# Fitting a nanobody to a phenylacetic acid degradation protein

An exposed protein edge poses a mixed chemical problem: its backbone needs hydrogen-bond partners, its nonpolar side chains need cover, and its charges need water or a counter-charge. Here that surface belongs to a phenylacetic acid degradation protein from Bacteroidota, and the binder is a nanobody. All structures and shifts in binding described here come from computation, and no measurement confirms them.

Target sequence: MEDRLKRLEQILKKDRFANHNEIRLVSVGIGTAVAEMPVSEKHLNGVNIIQGGALFTLADFAFAAASNSHGRIAVATQANITFFKGISSGKLTAVAKELNSGKTLSHYSVDIVDEKGVKIAYFTGAAFLKGEY

Starting nanobody: QVQLVESGGGVVQAGGSLRLSCAASGSVGNIEIMAWYRQAPGNVRRLVAAIKVRDGKTNYEDSVRGRFTISRDNAENTVSLQMNSLKPEDTAIYYCNVLAVDRERNYIRISWGQGTQVTVSS

Folding the sequences together gives this model.
């Protein structure tokens, strides 16, 4: 059991796109995960606010950690993001949690918040559950 | 904002017991979940146990189920972790954790304690 979470953490540490964006895993629970990303110039769009793709990448990373935390391989089949607020600096926190889990499908939400807890974006994802990893 | 003060860590022999405590202060009315996480070297923080404030439902990581008990004192906003039958693999820094949600103000905040070391010797 614990070896499977260690494997998940190692796989996530090898995510080159997440690493390029300086995304890191803070915690993993049972169908939950917390990740964070500092916002710097490389994350900004042409009007100097955070790029929507960077927010998606952070949320998707937290979603992957949460959906795979049960010891079964979870493959994303759907994702949606809603953007609430632009920011240009600080640290973002993605809070992923399980909404529902059936035999073959599971659903997750990810709240992205700033350092004051203000919601920046909201992500939902669906994952297809496969065998153990 | 929620401030967390942890206590109760230390060194104990395998098979022994410890009780961790965490007192929450500040804006405690919006707390939805109180939890204990632990972090061993080379790992991220992993959930040990959580308790929902509203209904008292608990959730435990498999390796501690039956050995650890999370409990909460509503009057003092204190969460405790009773750890029995301790094993060397329970050695870690233990963190108190709080999730606060204010749906009216569209607010979500995660707070962490400073961490307390638990060391279980053979």
């Amino acid at each position: 059991m614990e070896d499977r979470l260690k494997r998940l953490e190692q796989i996530l540490k090898k995510d080159r796109f997440a690493n390029h964006n300086e995304i890191r895993l803070v915690s993993v629970g049972i169908g939950t995960a917390v990740a964070e990303m500092p916002v710097s110039e490389k994350h900004l769009n042409g009007v100097n606010i955070i790029q929507g793709g960077a927010l998606f990448t952070l949320a998707d990373f937290a979603f992957a950690a949460a959906s795979n935390s049960h010891g079964r391989i979870a493959v994303a089949t759907q994702a949606n993001i809603t953007f609430f607020k632009g920011i240009s600096s600080g640290k973002l926190t993605a809070v992923a949690k399980e909404l529902n889990s059936g035999k073959t499908l599971s659903h997750y939400s990810v709240d992205i918040v700033d350092e004051k807890g203000v919601k920046i974006a909201y992500f939902t994802g669906a994952a297809f559950l496969k065998g153990e990893y | 904002q929620v401030q967390l003060v942890e206590s109760g860590g230390g060194v104990v022999q395998a098979g022994g017991s410890l009780r961790l405590s965490c007192a929450a202060s500040g804006s405690v009315g919006n707390i939805e979940i109180m939890a204990w996480y632990r972090q061993a070297p080379g790992n991220v923080r992993r959930l040990v146990a959580a308790i929902k404030v509203r209904d008292g439902k608990t959730n435990y990581e498999d390796s501690v189920r039956g050995r650890f008990t999370i409990s909460r004192d509503n009057a003092e906003n204190t969460v405790s972790l009773q750890m029995n039958s301790l094993k060397p693999e329970d050695t870690a820094i233990y963190y108190c954790n709080v999730l606060a949600v204010d749906r009216e103000r569209n607010y979500i905040r995660i707070s962490w304690g400073q961490g307390t070391q638990v060391t279980v010797s053979s």

Numbering runs sequentially along each chain, without an antibody scheme. The binder's framework residues Arg45 and Leu47 form backbone hydrogen bonds with the target strand carrying Val26 and Val28. Its CDR3 loop lies across target Val95 and the stretch from Lys116 to Lys119. Each step changes the binder and is compared with the template, the best design so far.

## Step 1: leucine 99 to lysine

Problem: Leu99, in CDR3, makes no lasting contact with the target. What happens with lysine there?

Solution: Predicted affinity falls sharply, and the complex cannot be placed reliably. No lost contact explains this, though the leucine may support the loop's shape. The template stays.

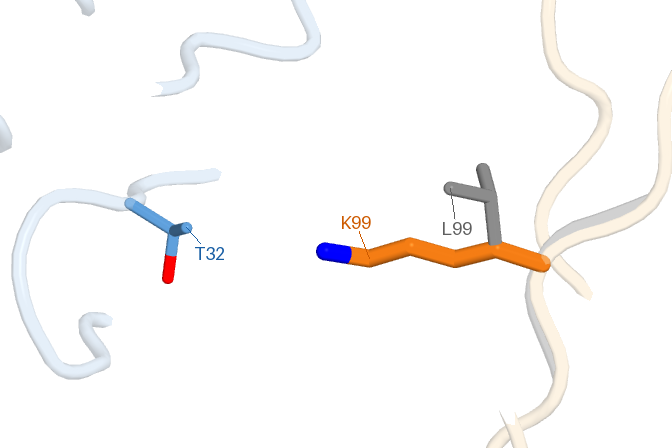
Leucine 99 to lysine, overlaid on the earlier pose near target Thr32, with the old side chain gray, the new one orange and target residues blue. In every panel, a dashed line is a polar contact in that particular model; some don't hold up in repeat predictions, and the text doesn't count them.

## Step 2: asparagine 106 to serine

Problem: Asn106, in CDR3, rests against target Lys119 and hydrogen-bonds to it. How does the shorter serine compare?

Solution: The change is predicted to be neutral and is not kept. Ser106 only grazes target Gly117, Val118 and Lys119, so the hydrogen bond seems to contribute little, perhaps because water can replace it.

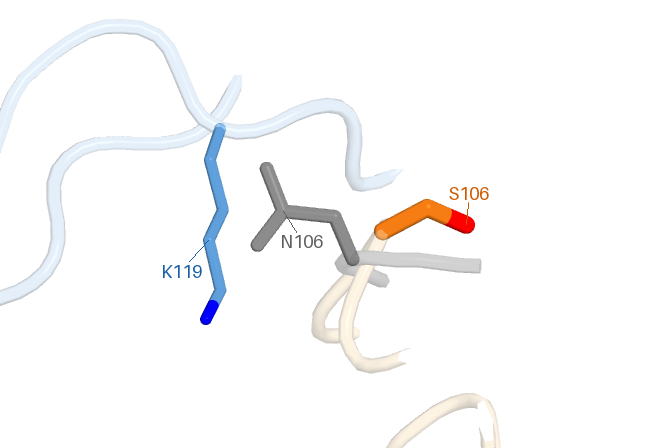
Asparagine 106 to serine, beside target Lys119.

## Step 3: isoleucine 110 to phenylalanine

Problem: Ile110, in CDR3, sits against target Val34 and Val95. What does an aromatic ring do there?

Solution: It is predicted to be severely damaging, and no dependable binding arrangement emerges. Phenylalanine is nonpolar like the valines, but its rigid ring probably needs more room than they leave. Ile110 remains.

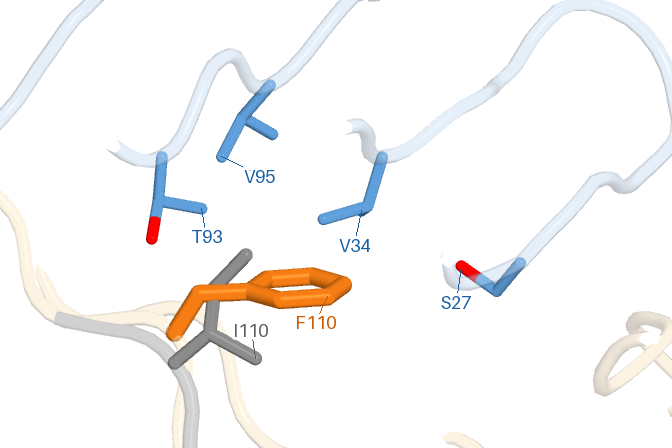
Isoleucine 110 to phenylalanine, with target Ser27, Val34, Thr93 and Val95.

## Step 4: isoleucine 110 to valine

Problem: How does valine, one carbon smaller, compare with Ile110 against target Val34 and Val95?

Solution: Predicted affinity rises, and this design becomes the template. Val110 keeps the contact with Val95 and gives up Val34. A smaller branched side chain may let the loop settle more comfortably.

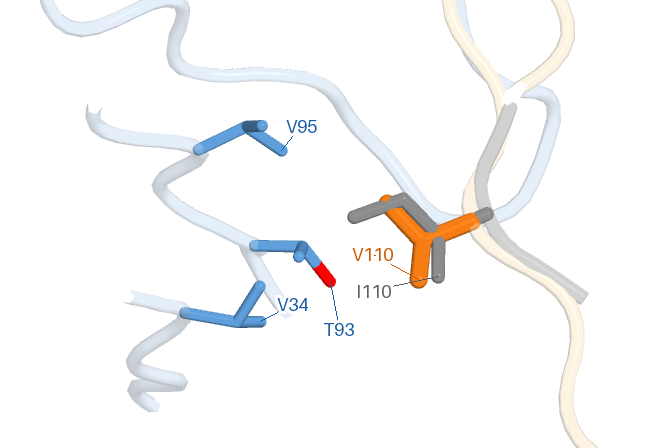
Isoleucine 110 to valine, with target Val34, Thr93 and Val95.

## Step 5: leucine 99 to lysine, alongside Val110

Problem: In this template, Leu99 brushes target Val95. How does lysine fare in that setting?

Solution: Predicted affinity is again much lower, the binder's placement is uncertain, and the change is dropped. A positive charge may sit poorly near nonpolar Val95 and the target's own Lys97.

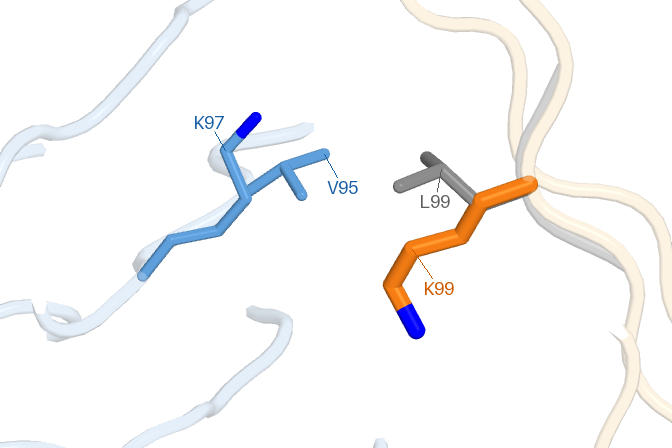
Leucine 99 to lysine, overlaid on the earlier pose near target Val95 and Lys97.

## Step 6: asparagine 106 to serine, tyrosine 107 to proline, isoleucine 108 to valine

Problem: In CDR3, Asn106 bonds to target Lys119 and Tyr107 lies against target Gly117. Ile108 touches target Asp111 and Lys119 and pairs its backbone with Gly117. What follows from serine, proline and valine together?

Solution: The set is predicted to diminish binding greatly, leaves no trustworthy model of the complex, and is discarded. Serine alone was tolerated earlier, so suspicion falls on the other changes. Proline could distort the backbone pairing and valine could thin the packing, but neither is tested alone.

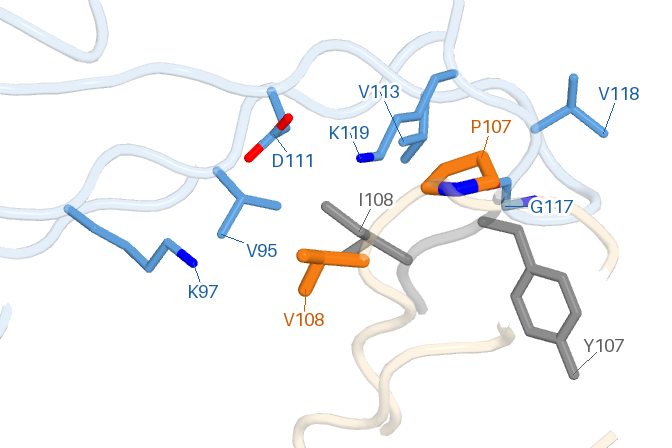
Isoleucine 108 to valine and tyrosine 107 to proline, overlaid on the earlier pose near target Asp111, Gly117, Val118 and Lys119.

## Step 7: leucine 99 to isoleucine

Problem: Leu99 lightly touches target Val95. What does its isomer do?

Solution: Isoleucine is predicted to be tolerated, and the template stands. Ile99 has no persistent target contact. Binder Arg46 gains a hydrogen bond to the backbone of target Glu2, while binder Arg109 loses one to target Glu115 and binder Val110 leaves Val95. Similar size and nonpolar character may be enough at 99.

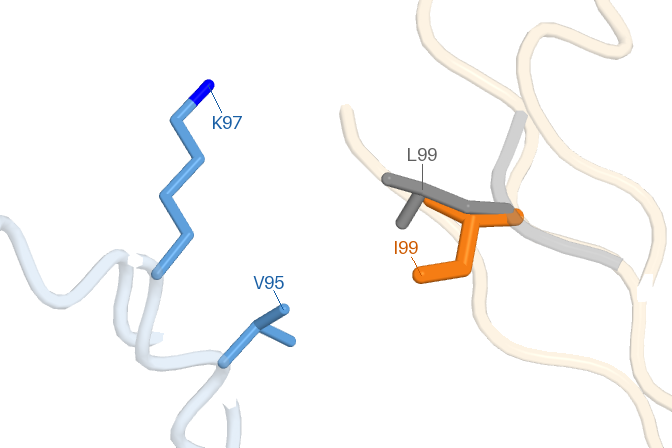
Leucine 99 to isoleucine, with target Val95 and Lys97.

## Step 8: asparagine 106 to glutamate

Problem: Asn106 hydrogen-bonds to target Lys119. What does a negative charge do beside that lysine?

Solution: Predicted affinity is about the same, so Asn106 stays. Glu106 skims target Gly117 to Lys119 without a salt bridge, and binder Arg109 loses its bond to target Glu115. The exposed charges may be satisfied by water.

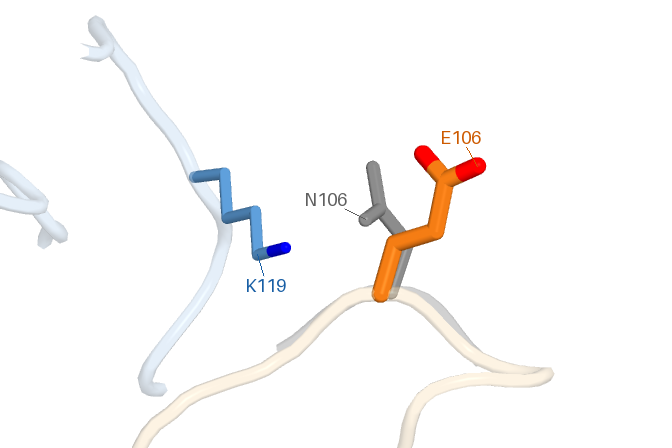
Asparagine 106 to glutamate, beside target Lys119.

## Step 9: arginine 109 to threonine

Problem: Arg109, in CDR3, lies along target Lys116 and hydrogen-bonds to the backbones of Glu115 and Lys116. How does threonine compare?

Solution: The change is predicted to be neutral and is set aside. Thr109 makes only glancing contact with target Lys116 and Gly117, while binder Tyr107 gains contact with target Val118. The arginine's bonds appear dispensable, or the new packing offsets them.

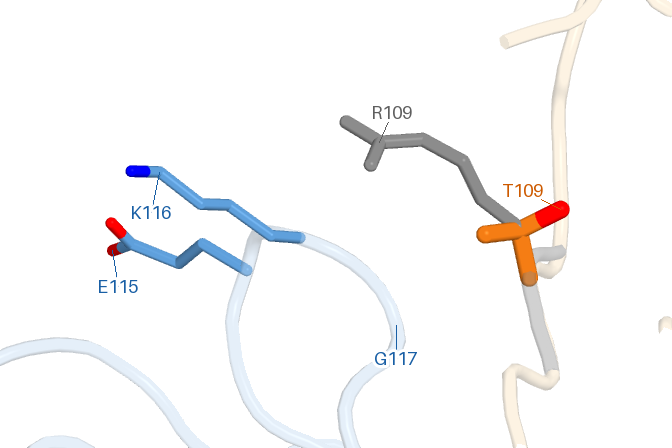
Arginine 109 to threonine, with target Glu115, Lys116 and Gly117.

## Step 10: valine 110 to tryptophan

Problem: Val110 rests against target Val95. What happens with tryptophan?

Solution: Predicted affinity falls steeply, and the binder finds no well-defined position. As with phenylalanine, crowding is the likely cause. Val110 stays.

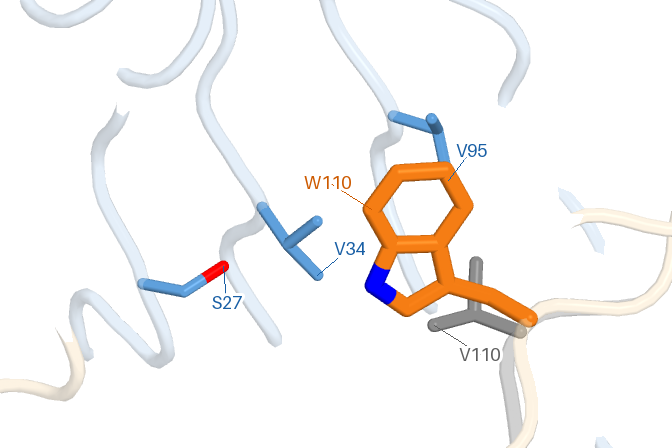
Valine 110 to tryptophan, with target Ser27, Val34 and Val95.

## Step 11: asparagine 59 to glutamine

Problem: Asn59, in CDR2, just reaches target Ile30. What does the same amide do on a longer arm?

Solution: Glutamine is predicted to be strongly deleterious and is rejected. The modelled arrangement becomes unreliable, and so faint an original contact does not explain why.

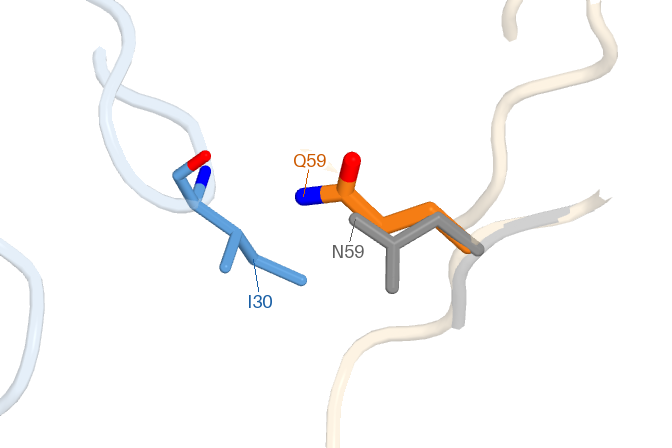
Asparagine 59 to glutamine, overlaid on the earlier pose near target Ile30.

## Step 12: leucine 99 to tyrosine, asparagine 106 to arginine, arginine 109 to serine

Problem: Leu99 grazes target Val95, Asn106 bonds to target Lys119, and Arg109 bonds to target Glu115 and Lys116. How do tyrosine, arginine and serine fare together?

Solution: Predicted affinity is far lower, and the template holds. Tyr99 presses against target Val95 and Lys97, Arg106 skims Gly117 to Lys119, and Ser109 loses touch with the target. The backbone of binder Gly42 gains a hydrogen bond to target Lys13. Bulk at 99, repulsion between Arg106 and Lys119, and the losses at 109 could each contribute.

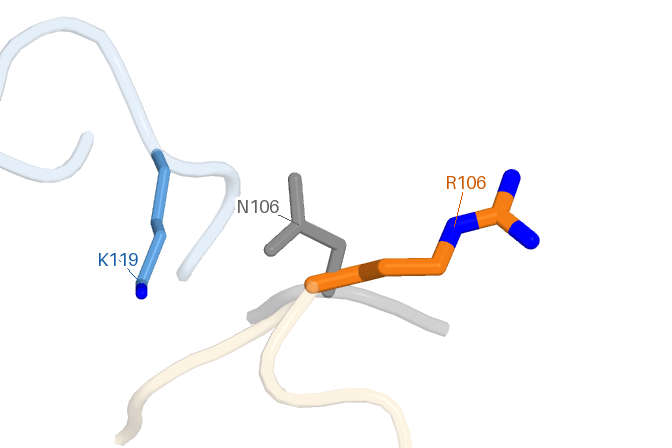
Asparagine 106 to arginine, beside target Lys119.

## Step 13: valine 110 to arginine

Problem: Val110 contacts target Val95. What does a long, flexible, charged side chain do here?

Solution: Arginine is predicted to diminish binding sharply and yields no credible complex. It probably overfills the space and puts a charge against nonpolar surface. The change is dropped.

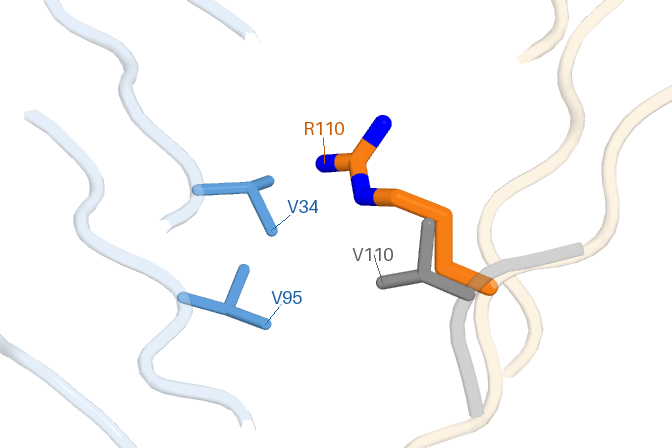
Valine 110 to arginine, with target Val34 and Val95.

## Step 14: tyrosine 107 to valine

Problem: Tyr107 lies against target Gly117. How does valine compare with the ring?

Solution: The change is predicted to boost binding and enters the template. Val107 touches both Gly117 and target Val118. A closer fit to this loop may be responsible, and branching near the backbone could favor the extended shape that neighboring binder Ile108 uses for pairing.

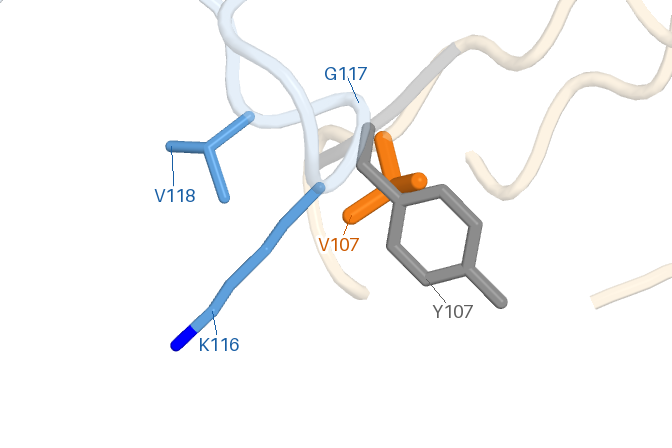
Tyrosine 107 to valine, with target Lys116, Gly117 and Val118.

## Step 15: aspartate 55 to asparagine, alanine 100 to glutamine, valine 107 to arginine

Problem: Asp55, in CDR2, and Ala100, in CDR3, have no lasting target contacts, while Val107 meets target Gly117 and Val118. What follows from asparagine, glutamine and arginine together?

Solution: Predicted affinity is higher, and all three changes pass into the template. Asn55 and Gln100 still do not engage the target, and Arg107 covers the same residues as valine, plausibly with its hydrocarbon stem. The contacts do not explain the gain, and no single change can take the credit.

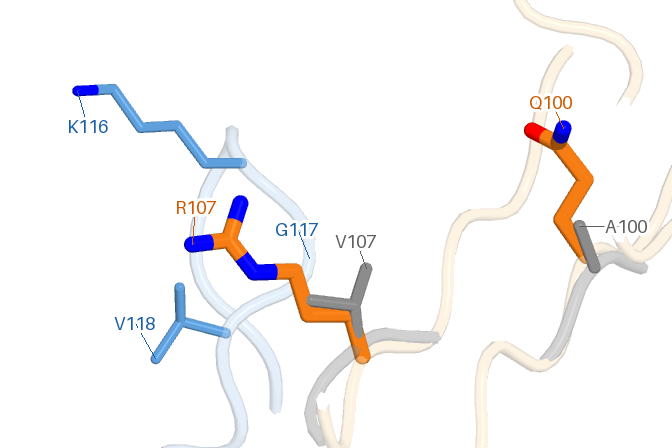
Valine 107 to arginine and alanine 100 to glutamine, with target Lys116, Gly117 and Val118.

## Step 16: asparagine 106 to aspartate, arginine 107 to histidine, valine 110 to histidine

Problem: Asn106 bonds to target Lys119, Arg107 covers target Gly117 and Val118, and Val110 meets target Val95. What do an aspartate and two histidines do?

Solution: The combination is predicted to be highly damaging and is not adopted. Asp106 does form a salt bridge with Lys119, and His107 keeps arginine's contacts. His110 touches target Val34 and Val95, while binder Trp112 loses target Val26. Given the earlier results at 110, a polar ring there is the leading suspect, though it is not isolated.

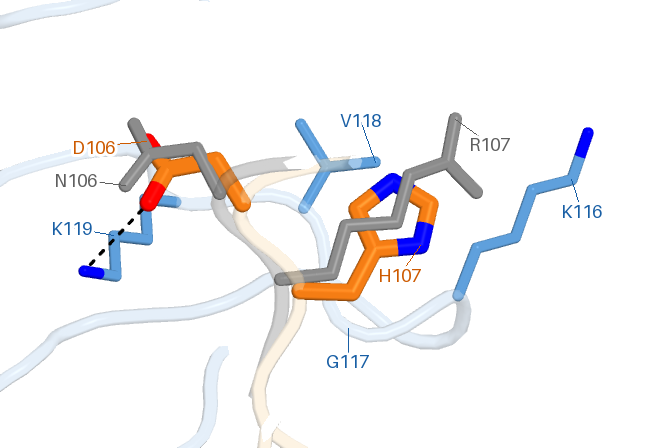
Arginine 107 to histidine and asparagine 106 to aspartate, with target Lys116, Gly117, Val118 and Lys119.

## Step 17: asparagine 106 to glycine

Problem: Asn106 touches and hydrogen-bonds to target Lys119. What happens with no side chain at all?

Solution: Glycine is predicted to be tolerated, leaving the template as it is. Gly106 only brushes target Gly117 and Lys119. Like serine and glutamate, it suggests that this side chain carries little of the interface.

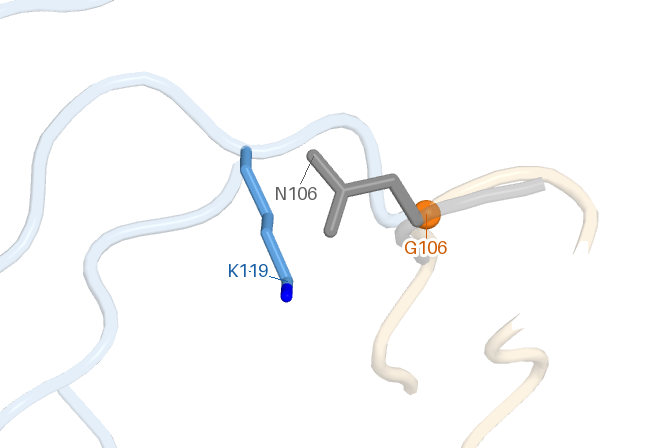
Asparagine 106 to glycine, beside target Lys119.

## Step 18: arginine 107 to isoleucine

Problem: Arg107 rests on target Gly117 and Val118. How does uncharged isoleucine compare?

Solution: Predicted affinity is essentially unchanged, and Arg107 stays. Ile107 contacts only Gly117, and binder Asn106 loses its bond to target Lys119. A positive charge at 107 seems unnecessary.

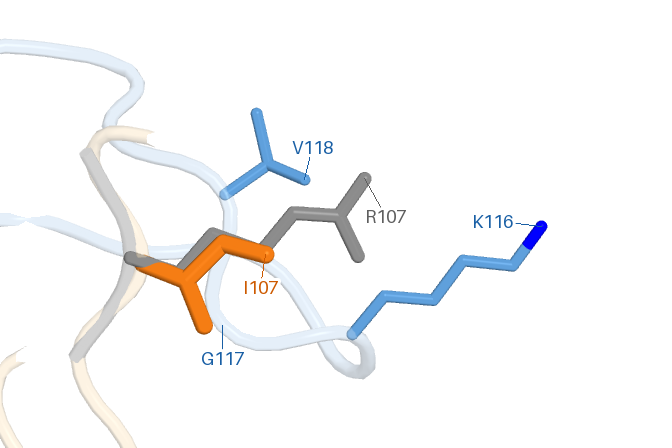
Arginine 107 to isoleucine, with target Lys116, Gly117 and Val118.

## The resulting design

The best design comes from step 15 and differs from the start by Asn55, Gln100, Arg107 and Val110. Its predicted affinity is much higher, and its interface is modelled with confidence.

Final nanobody: QVQLVESGGGVVQAGGSLRLSCAASGSVGNIEIMAWYRQAPGNVRRLVAAIKVRNGKTNYEDSVRGRFTISRDNAENTVSLQMNSLKPEDTAIYYCNVLQVDRERNRIRVSWGQGTQVTVSS

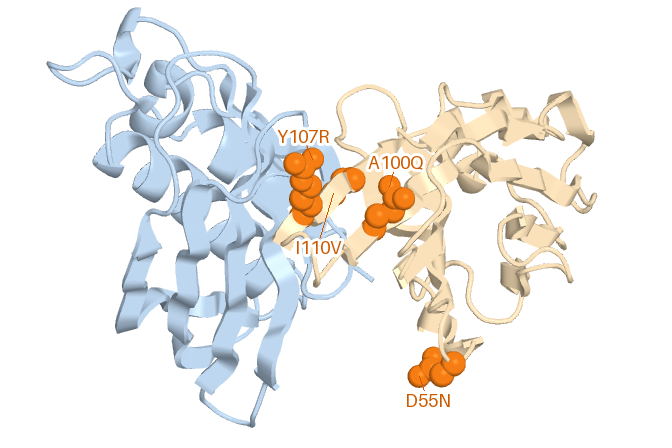
The whole final complex, with the target pale blue, the binder pale orange and the side chains that differ from the start as orange spheres.

## What this target wants

The modelled interface rests on two stretches of backbone pairing: binder Arg45 and Leu47 with target Val26 and Val28, and binder Ile108 with target Gly117. Around them, binder Tyr37, Val44 and Trp112 cover target Ser27, and binder Arg46 forms salt bridges with target Asp3 and Glu9. These framework residues are never varied, so their importance is inferred from contacts alone.

In CDR3, the predictions favor a small, branched, nonpolar residue at 110, facing target Val95, and leucine or isoleucine at 99. At 107, valine is preferred to tyrosine, and arginine and isoleucine do about equally well in the final setting. Position 106 accepts serine, glutamate or glycine, and 109 accepts threonine, despite the hydrogen bonds lost.

The predictions argue against rings or arginine at 110, lysine at 99 and glutamine at 59, and they suggest caution with proline at 107 combined with a shorter side chain at 108. Overall, they favor preserving the backbone pairing and fitting compact nonpolar side chains to the target's valines.